Interviewer: The target is a DUF1203 domain-containing protein from Betaproteobacteria: MPAYRIIPIDPDFVARARAGRDDQGQLVEHHIAAGGEPLRDQLRRACAGERIILASYCPFESTGPYREYGPVFVSSELPAPAVPAWLPWEGDTPYLGRQIVVRGYSDEERIVDAYVSSRDQADADIARLFAQPDIRFILMRFAAWGCYALRLERQEPPEPAGSGG

The starting minibinder is: SKMSKKAAKLLKELIEYLKKGEIEKAKKLMKKMIKDGYFDSNVQMHLVMIIGDDEDSYKRFQEVKRSV

Predicted complex (target, then binder):
């Protein structure tokens, strides 16, 4: 088991975007994919000609200086896939590229620490971040424009040993 | 649709040239796309989202962009 679990993009956001409005309450944009656009709800790259939605997503719950909105592509109509156990590095057109920004956030949604990780470094860098007790979750971001890629939380057992009724 | 089917097809071809390192073909195609009105901010946004985390392809895009 990896040190992390993958948290899917908020399904309520995806439903709102498909209904036409994003997290800023603005009309979403409809685009035709060239092929390779990262689909956040599918954790894959789009096929050429696929209909996709551009919408503003906020992965934060609280106000504060680190809160931000950013552009994401999502699919127009596909159901959410099973959440993978391992980061989606594999495949002919993998969702994650050769480099990724990895930001560790506190409970207060402040950046605590970060790496620019290669594919080979990412698991170790994520483990280093989750070894810091102040880090509650990780956001991974595509490097050039810093757009949301996915969210990670610590891998937790289903129940702690010795939790009694 | 903000990016048309025609623009998407041309962008796919441009990205293939950038990935393969075919710089002169990429320059020629980008110049034609600009001239014909098929290289705007929407096309650039798609391009960056597609190749922005591939250092080699993105560096080639910047080289081509500087030359046009």

Designer: Every structure and binding effect discussed here is computed, not measured.

Interviewer: What do the binder mutations K5E and M49Q do? K5 grazes target I32, while M49, in helix 3, rests against target P71 and F73.

Designer: They are expected to help, and this candidate becomes the reference. Q49 keeps target F73, meets P38 and hydrogen-bonds to R40. An amide may suit this partly polar site, though K5E could contribute.

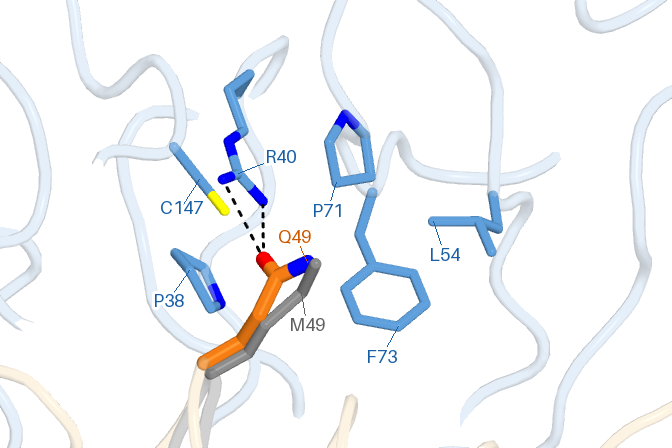
M49Q, old side chain gray and new orange, with target P38, R40, P71 and F73 in blue. Throughout, dashed lines are the polar contacts of just the one model drawn; a bond that most other predictions lack is treated as absent in the text.

Interviewer: And E5Y with Q62L? E5, in helix 1, skims target I32; Q62, in helix 4, makes no lasting contact.

Designer: This pair is expected to help and is kept. Y5 lies against target I32, perhaps burying more nonpolar surface, while L62 stays free of the target.

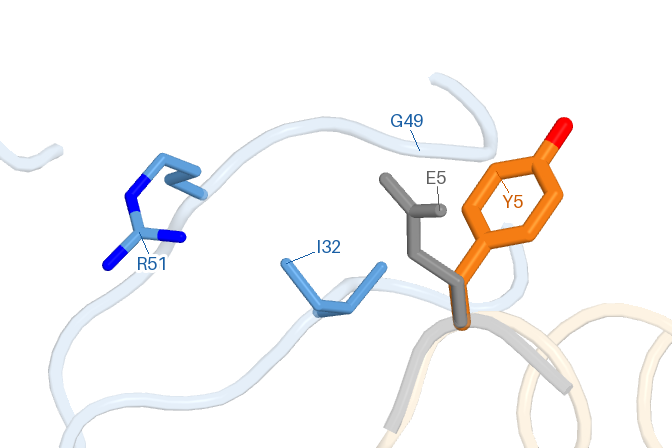
E5Y beside target I32, G49 and R51.

Interviewer: What about Y5S with D54L? Y5 contacts target I32, and loop residue D54 forms a salt bridge with target R98.

Designer: They are expected to hurt badly. No reliable bound arrangement emerges, so blaming the lost charge pair or ring is conjecture.

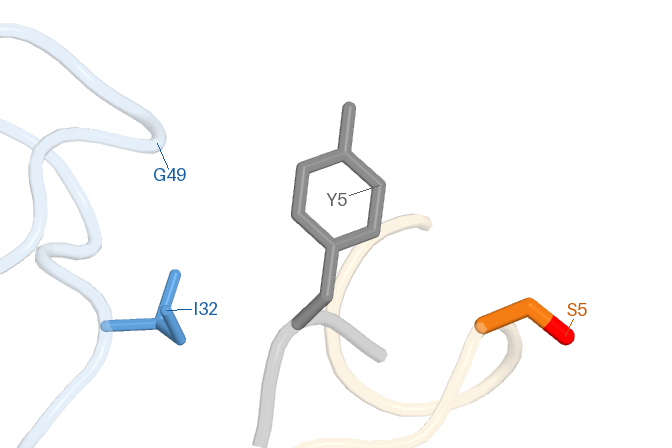
Y5S overlaid on the reference pose, near target I32 and G49.

Interviewer: How do K12M and D56L fare? K12 leans on target A48, and D56 pairs with target R98.

Designer: These are expected to hurt. M12 only brushes target A34 and A48, and both binder salt bridges to target R98, from D54 and D56, disappear, a plausible cause.

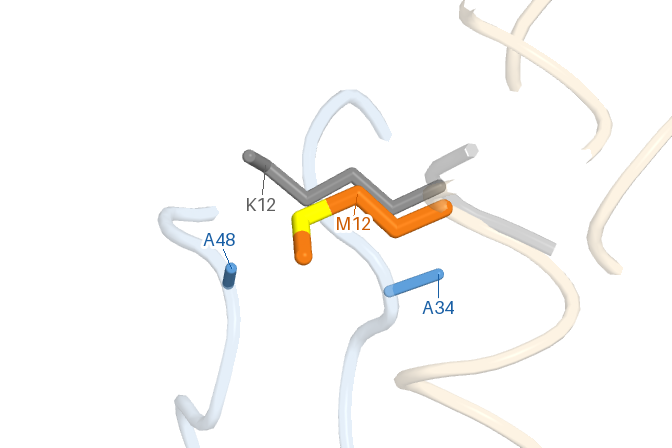
K12M with target A34 and A48.

Interviewer: And I50N? In helix 3, I50 covers target G36 and E37.

Designer: It is expected to hurt greatly. N50 hydrogen-bonds to the backbone of target G35 but leaves E37. The new bond apparently cannot replace hydrophobic coverage.

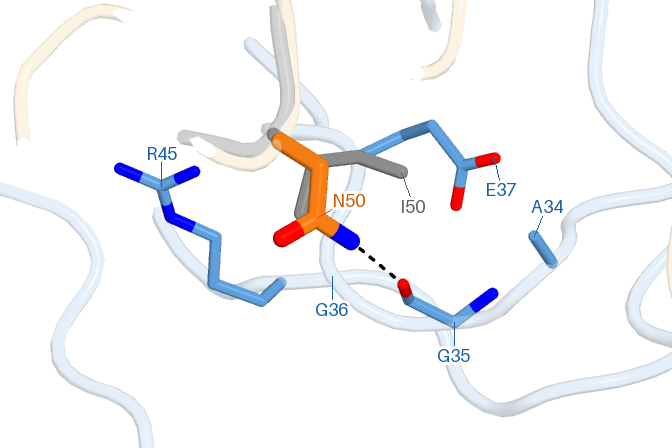
I50N near target G35, G36, E37 and R45.

Interviewer: Suppose I50A comes with A8E and E55K? Besides I50's contacts, A8 sits against target I32 and A34, and E55 grazes target Q99.

Designer: The trio is expected to hurt severely, leaving the binder's placement uncertain. Lost bulk at 50 or a crowded charge at 8 could be responsible.

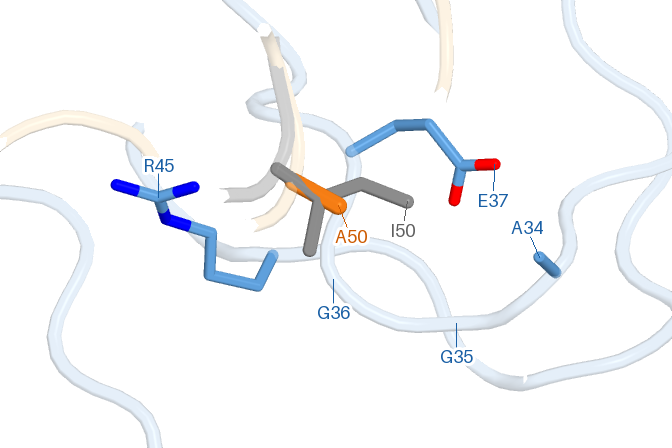
I50A overlaid on the reference pose, near target G36, E37 and R45.

Interviewer: What of K12A with H46I? K12 touches target A48; H46 hydrogen-bonds to target H31 and E37 and contacts F73.

Designer: Together they are expected to hurt a lot. A12 loses target A48. I46 still touches target E37 and F73 but cannot make histidine's hydrogen bonds, probably a costly loss despite gains elsewhere.

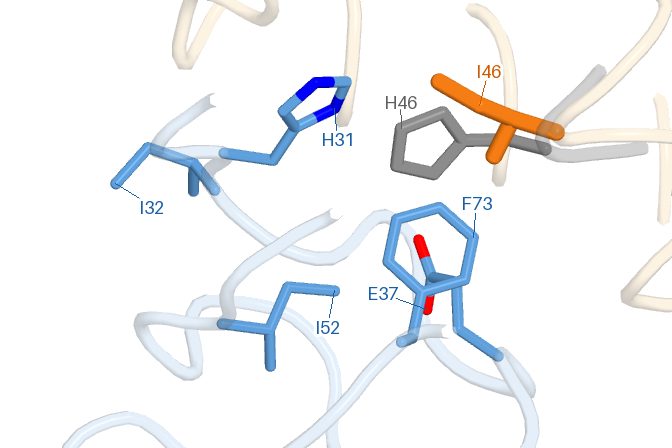
H46I among target H31, E37 and F73.

Interviewer: And N42S? N42, in helix 3, scarcely reaches target E29 and H31.

Designer: That is expected to help, and it joins the reference. S42 hydrogen-bonds to target H31, as does the backbone of binder M3. The shorter side chain seems to position its polar group better.

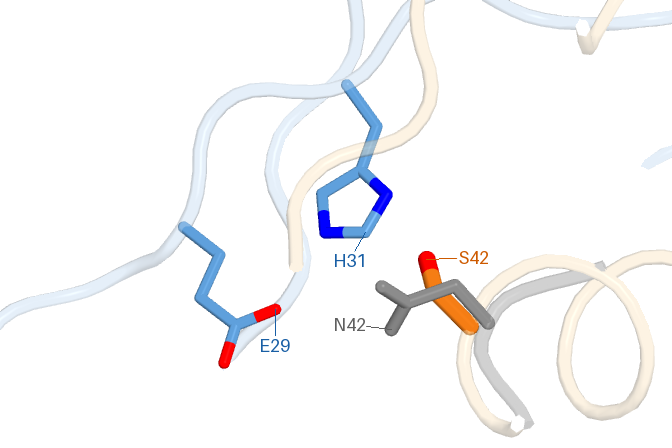
N42S beside target E29 and H31.

Interviewer: What happens with Y5E and Y58A? Y5 meets target I32, and Y58, in helix 4, meets target A144.

Designer: The combination is expected to hurt. E5 keeps its partner and A58 touches target W145, but binder M3 and A8 lose interactions with target I32, and binder M45 with target W145. The binder may sit less snugly.

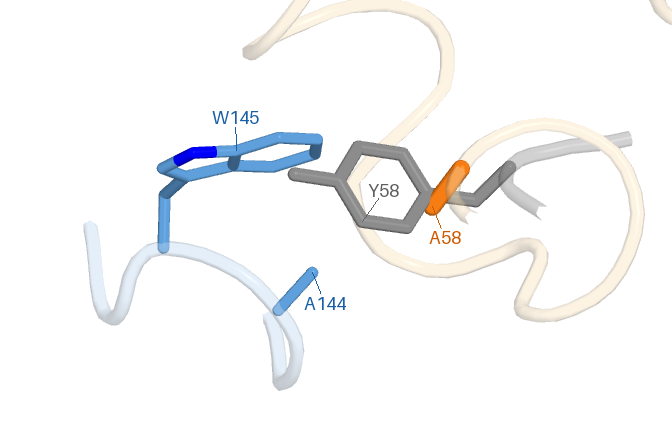
Y58A with target A144 and W145.

Interviewer: And V43A, at a helix 3 position with no persistent target contact?

Designer: It is expected to hurt. A43 has no such contact either, so the interface offers no explanation.

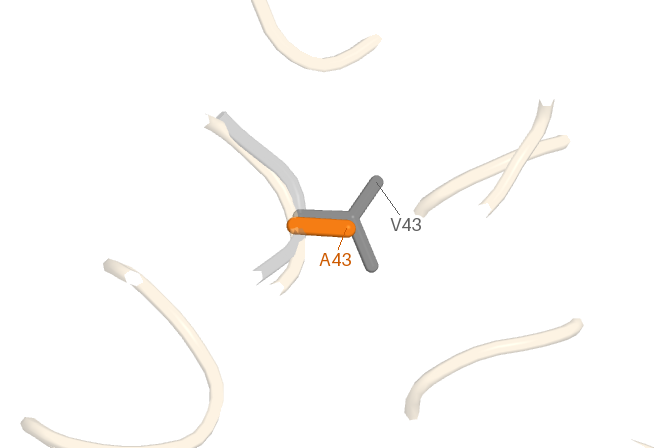
V43A, with no target residue close enough to draw.

Interviewer: What if V43A is combined with I23V and Y58A? Only Y58 steadily touches the target, at A144.

Designer: This candidate is expected to hurt. A58 loses that contact, and binder M45 leaves target W145. Removing the ring may matter, but V43A is already unfavorable alone.

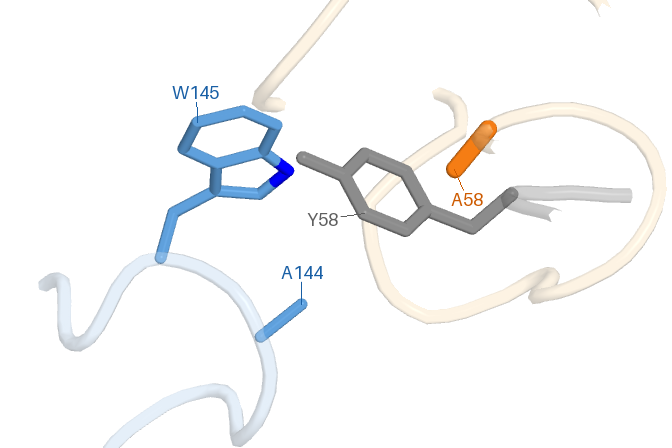
Y58A near target A144 and W145.

Interviewer: And I23V by itself, in helix 2, off the interface?

Designer: It is expected to make little difference, so the reference stands. V23 also stays off the target, and the smaller side chain seems tolerated.

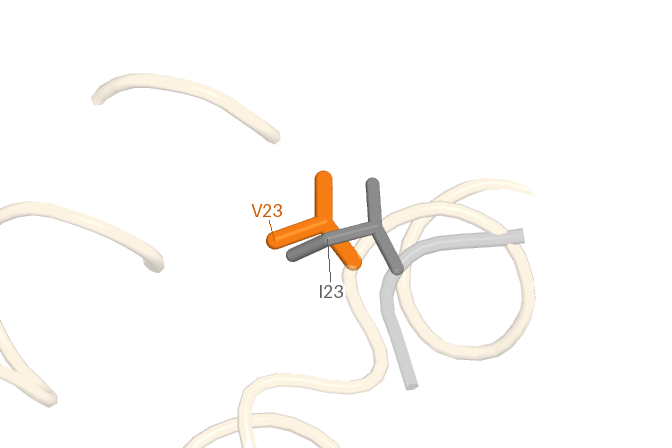
I23V, with no target residue within drawing range.

Interviewer: How about Y5E, Q44E and M45I? Y5 contacts target I32, Q44 brushes target W145, and M45 lies against target P71 and W145.

Designer: They are expected to help, and all three carry forward. E5 only skims target I32, but E44 settles against target W145, I45 adds target L54, and binder Y58 hydrogen-bonds to that tryptophan. Closer packing here may explain it, though no mutation earns sole credit.

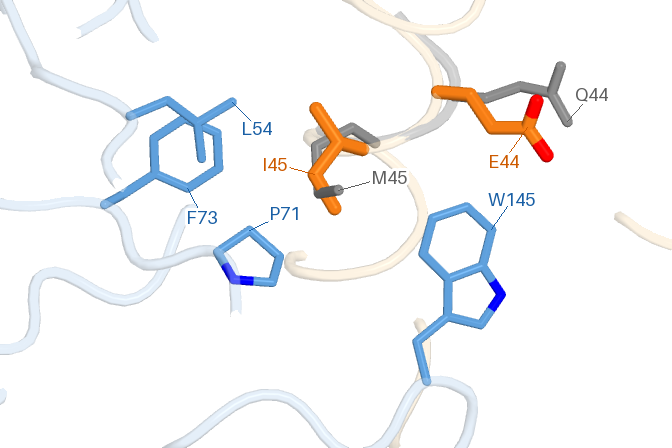
M45I and Q44E with target L54, P71, F73 and W145.

Interviewer: And E44R with V48A? Both existing side chains rest on target W145.

Designer: Those are expected to hurt substantially. A48 still touches the tryptophan, but R44 hardly does. Thinner coverage of the ring probably outweighs new contacts from binder D53 and D56.

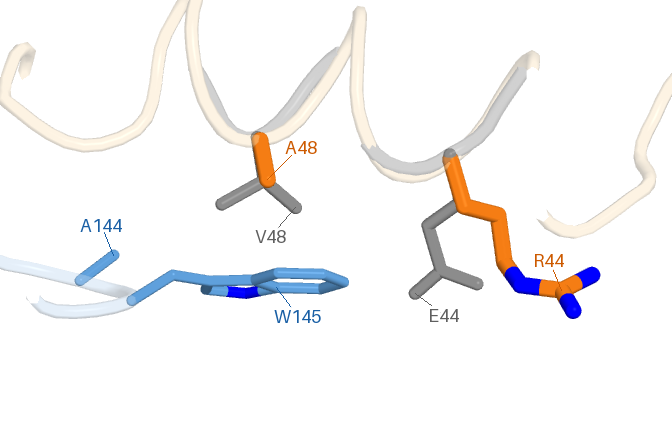
V48A and E44R beside target A144 and W145.

Interviewer: What does Q49L do? Q49 touches target P38, F73 and C147, with hydrogen bonds to R40, R45 and the P71 backbone.

Designer: Leucine is expected to hurt. It keeps the packing and adds target F142, but drops the bonds to R40 and P71. Binder D53 also loses its salt bridge to target R45, suggesting the amide supports a wider polar network.

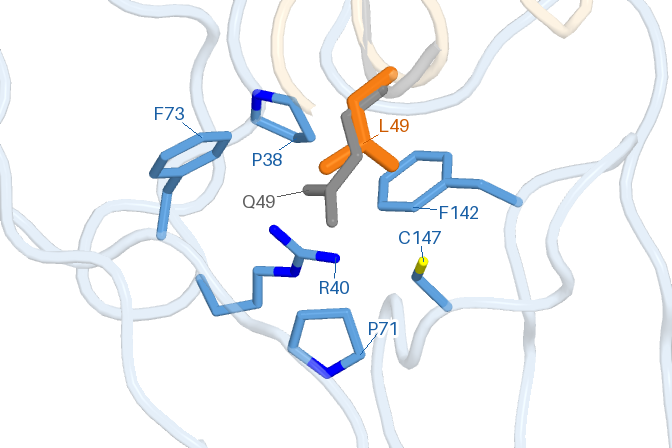
Q49L among target P38, R40, P71, F73, F142 and C147.

Interviewer: And V48E with I50V? V48 contacts target W145, while I50 covers target G36 and E37 and bonds through its backbone to target R45.

Designer: The pair is expected to hurt. Both keep their packing partners, and E48 gains a backbone hydrogen bond to target W145. However, V50 lacks the bond to target R45, and binder A8, E44 and I45 shed contacts, implying a looser fit.

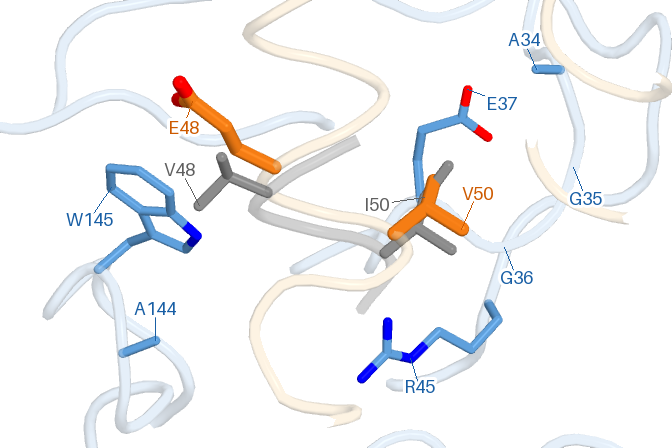
I50V and V48E with target G36, E37, R45 and W145.

Interviewer: What about S4W? S4, in the opening loop, lightly touches target I32.

Designer: It is expected to hurt. W4 lies against target H31 and I32, but binder M3 loses its backbone hydrogen bonds to both. The bulky ring likely displaces the loop.

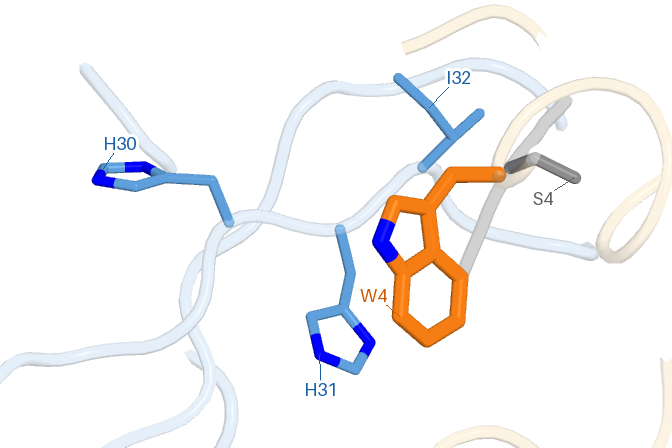
S4W beside target H30, H31 and I32.

Interviewer: Which design comes out best?

Designer: The one carrying K5E, N42S, Q44E, M45I, M49Q and Q62L. It is predicted to bind far better than the start, with a confidently modelled interface: SKMSEKAAKLLKELIEYLKKGEIEKAKKLMKKMIKDGYFDSSVEIHLVQIIGDDEDSYKRFLEVKRSV

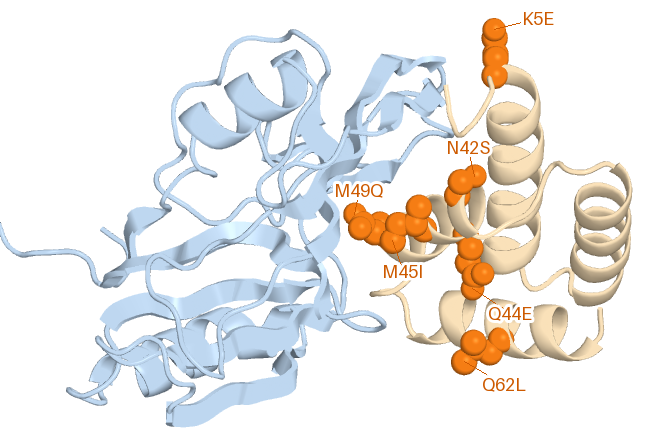
The final complex, target pale blue and binder pale orange, with side chains that differ from the start as orange spheres.

Interviewer: So what does this target want from a binder?

Designer: The predictions favor a helix 3 that mixes hydrophobic coverage with well-placed hydrogen bonds. That means isoleucine at 50 over target G36 and E37, glutamine at 49 reaching target R40 and P71, serine at 42 near target H31, and valine retained at 43.

Evidence from combined mutations is less direct. It favors binder H46 bonding to target H31 and E37, binder E44, I45, V48 and Y58 surrounding target W145, and an acidic residue at 54 facing target R98. Binder D53 similarly pairs with target R45, though it is never varied. Binder K2 and M3 anchor the opening loop through backbone bonds to target H30 through I32.

The predictions disfavor bulk at binder position 4, asparagine at 50 and leucine at 49, along with combinations that strip away the acidic loop contact or shrink the side chains around the target's tryptophan.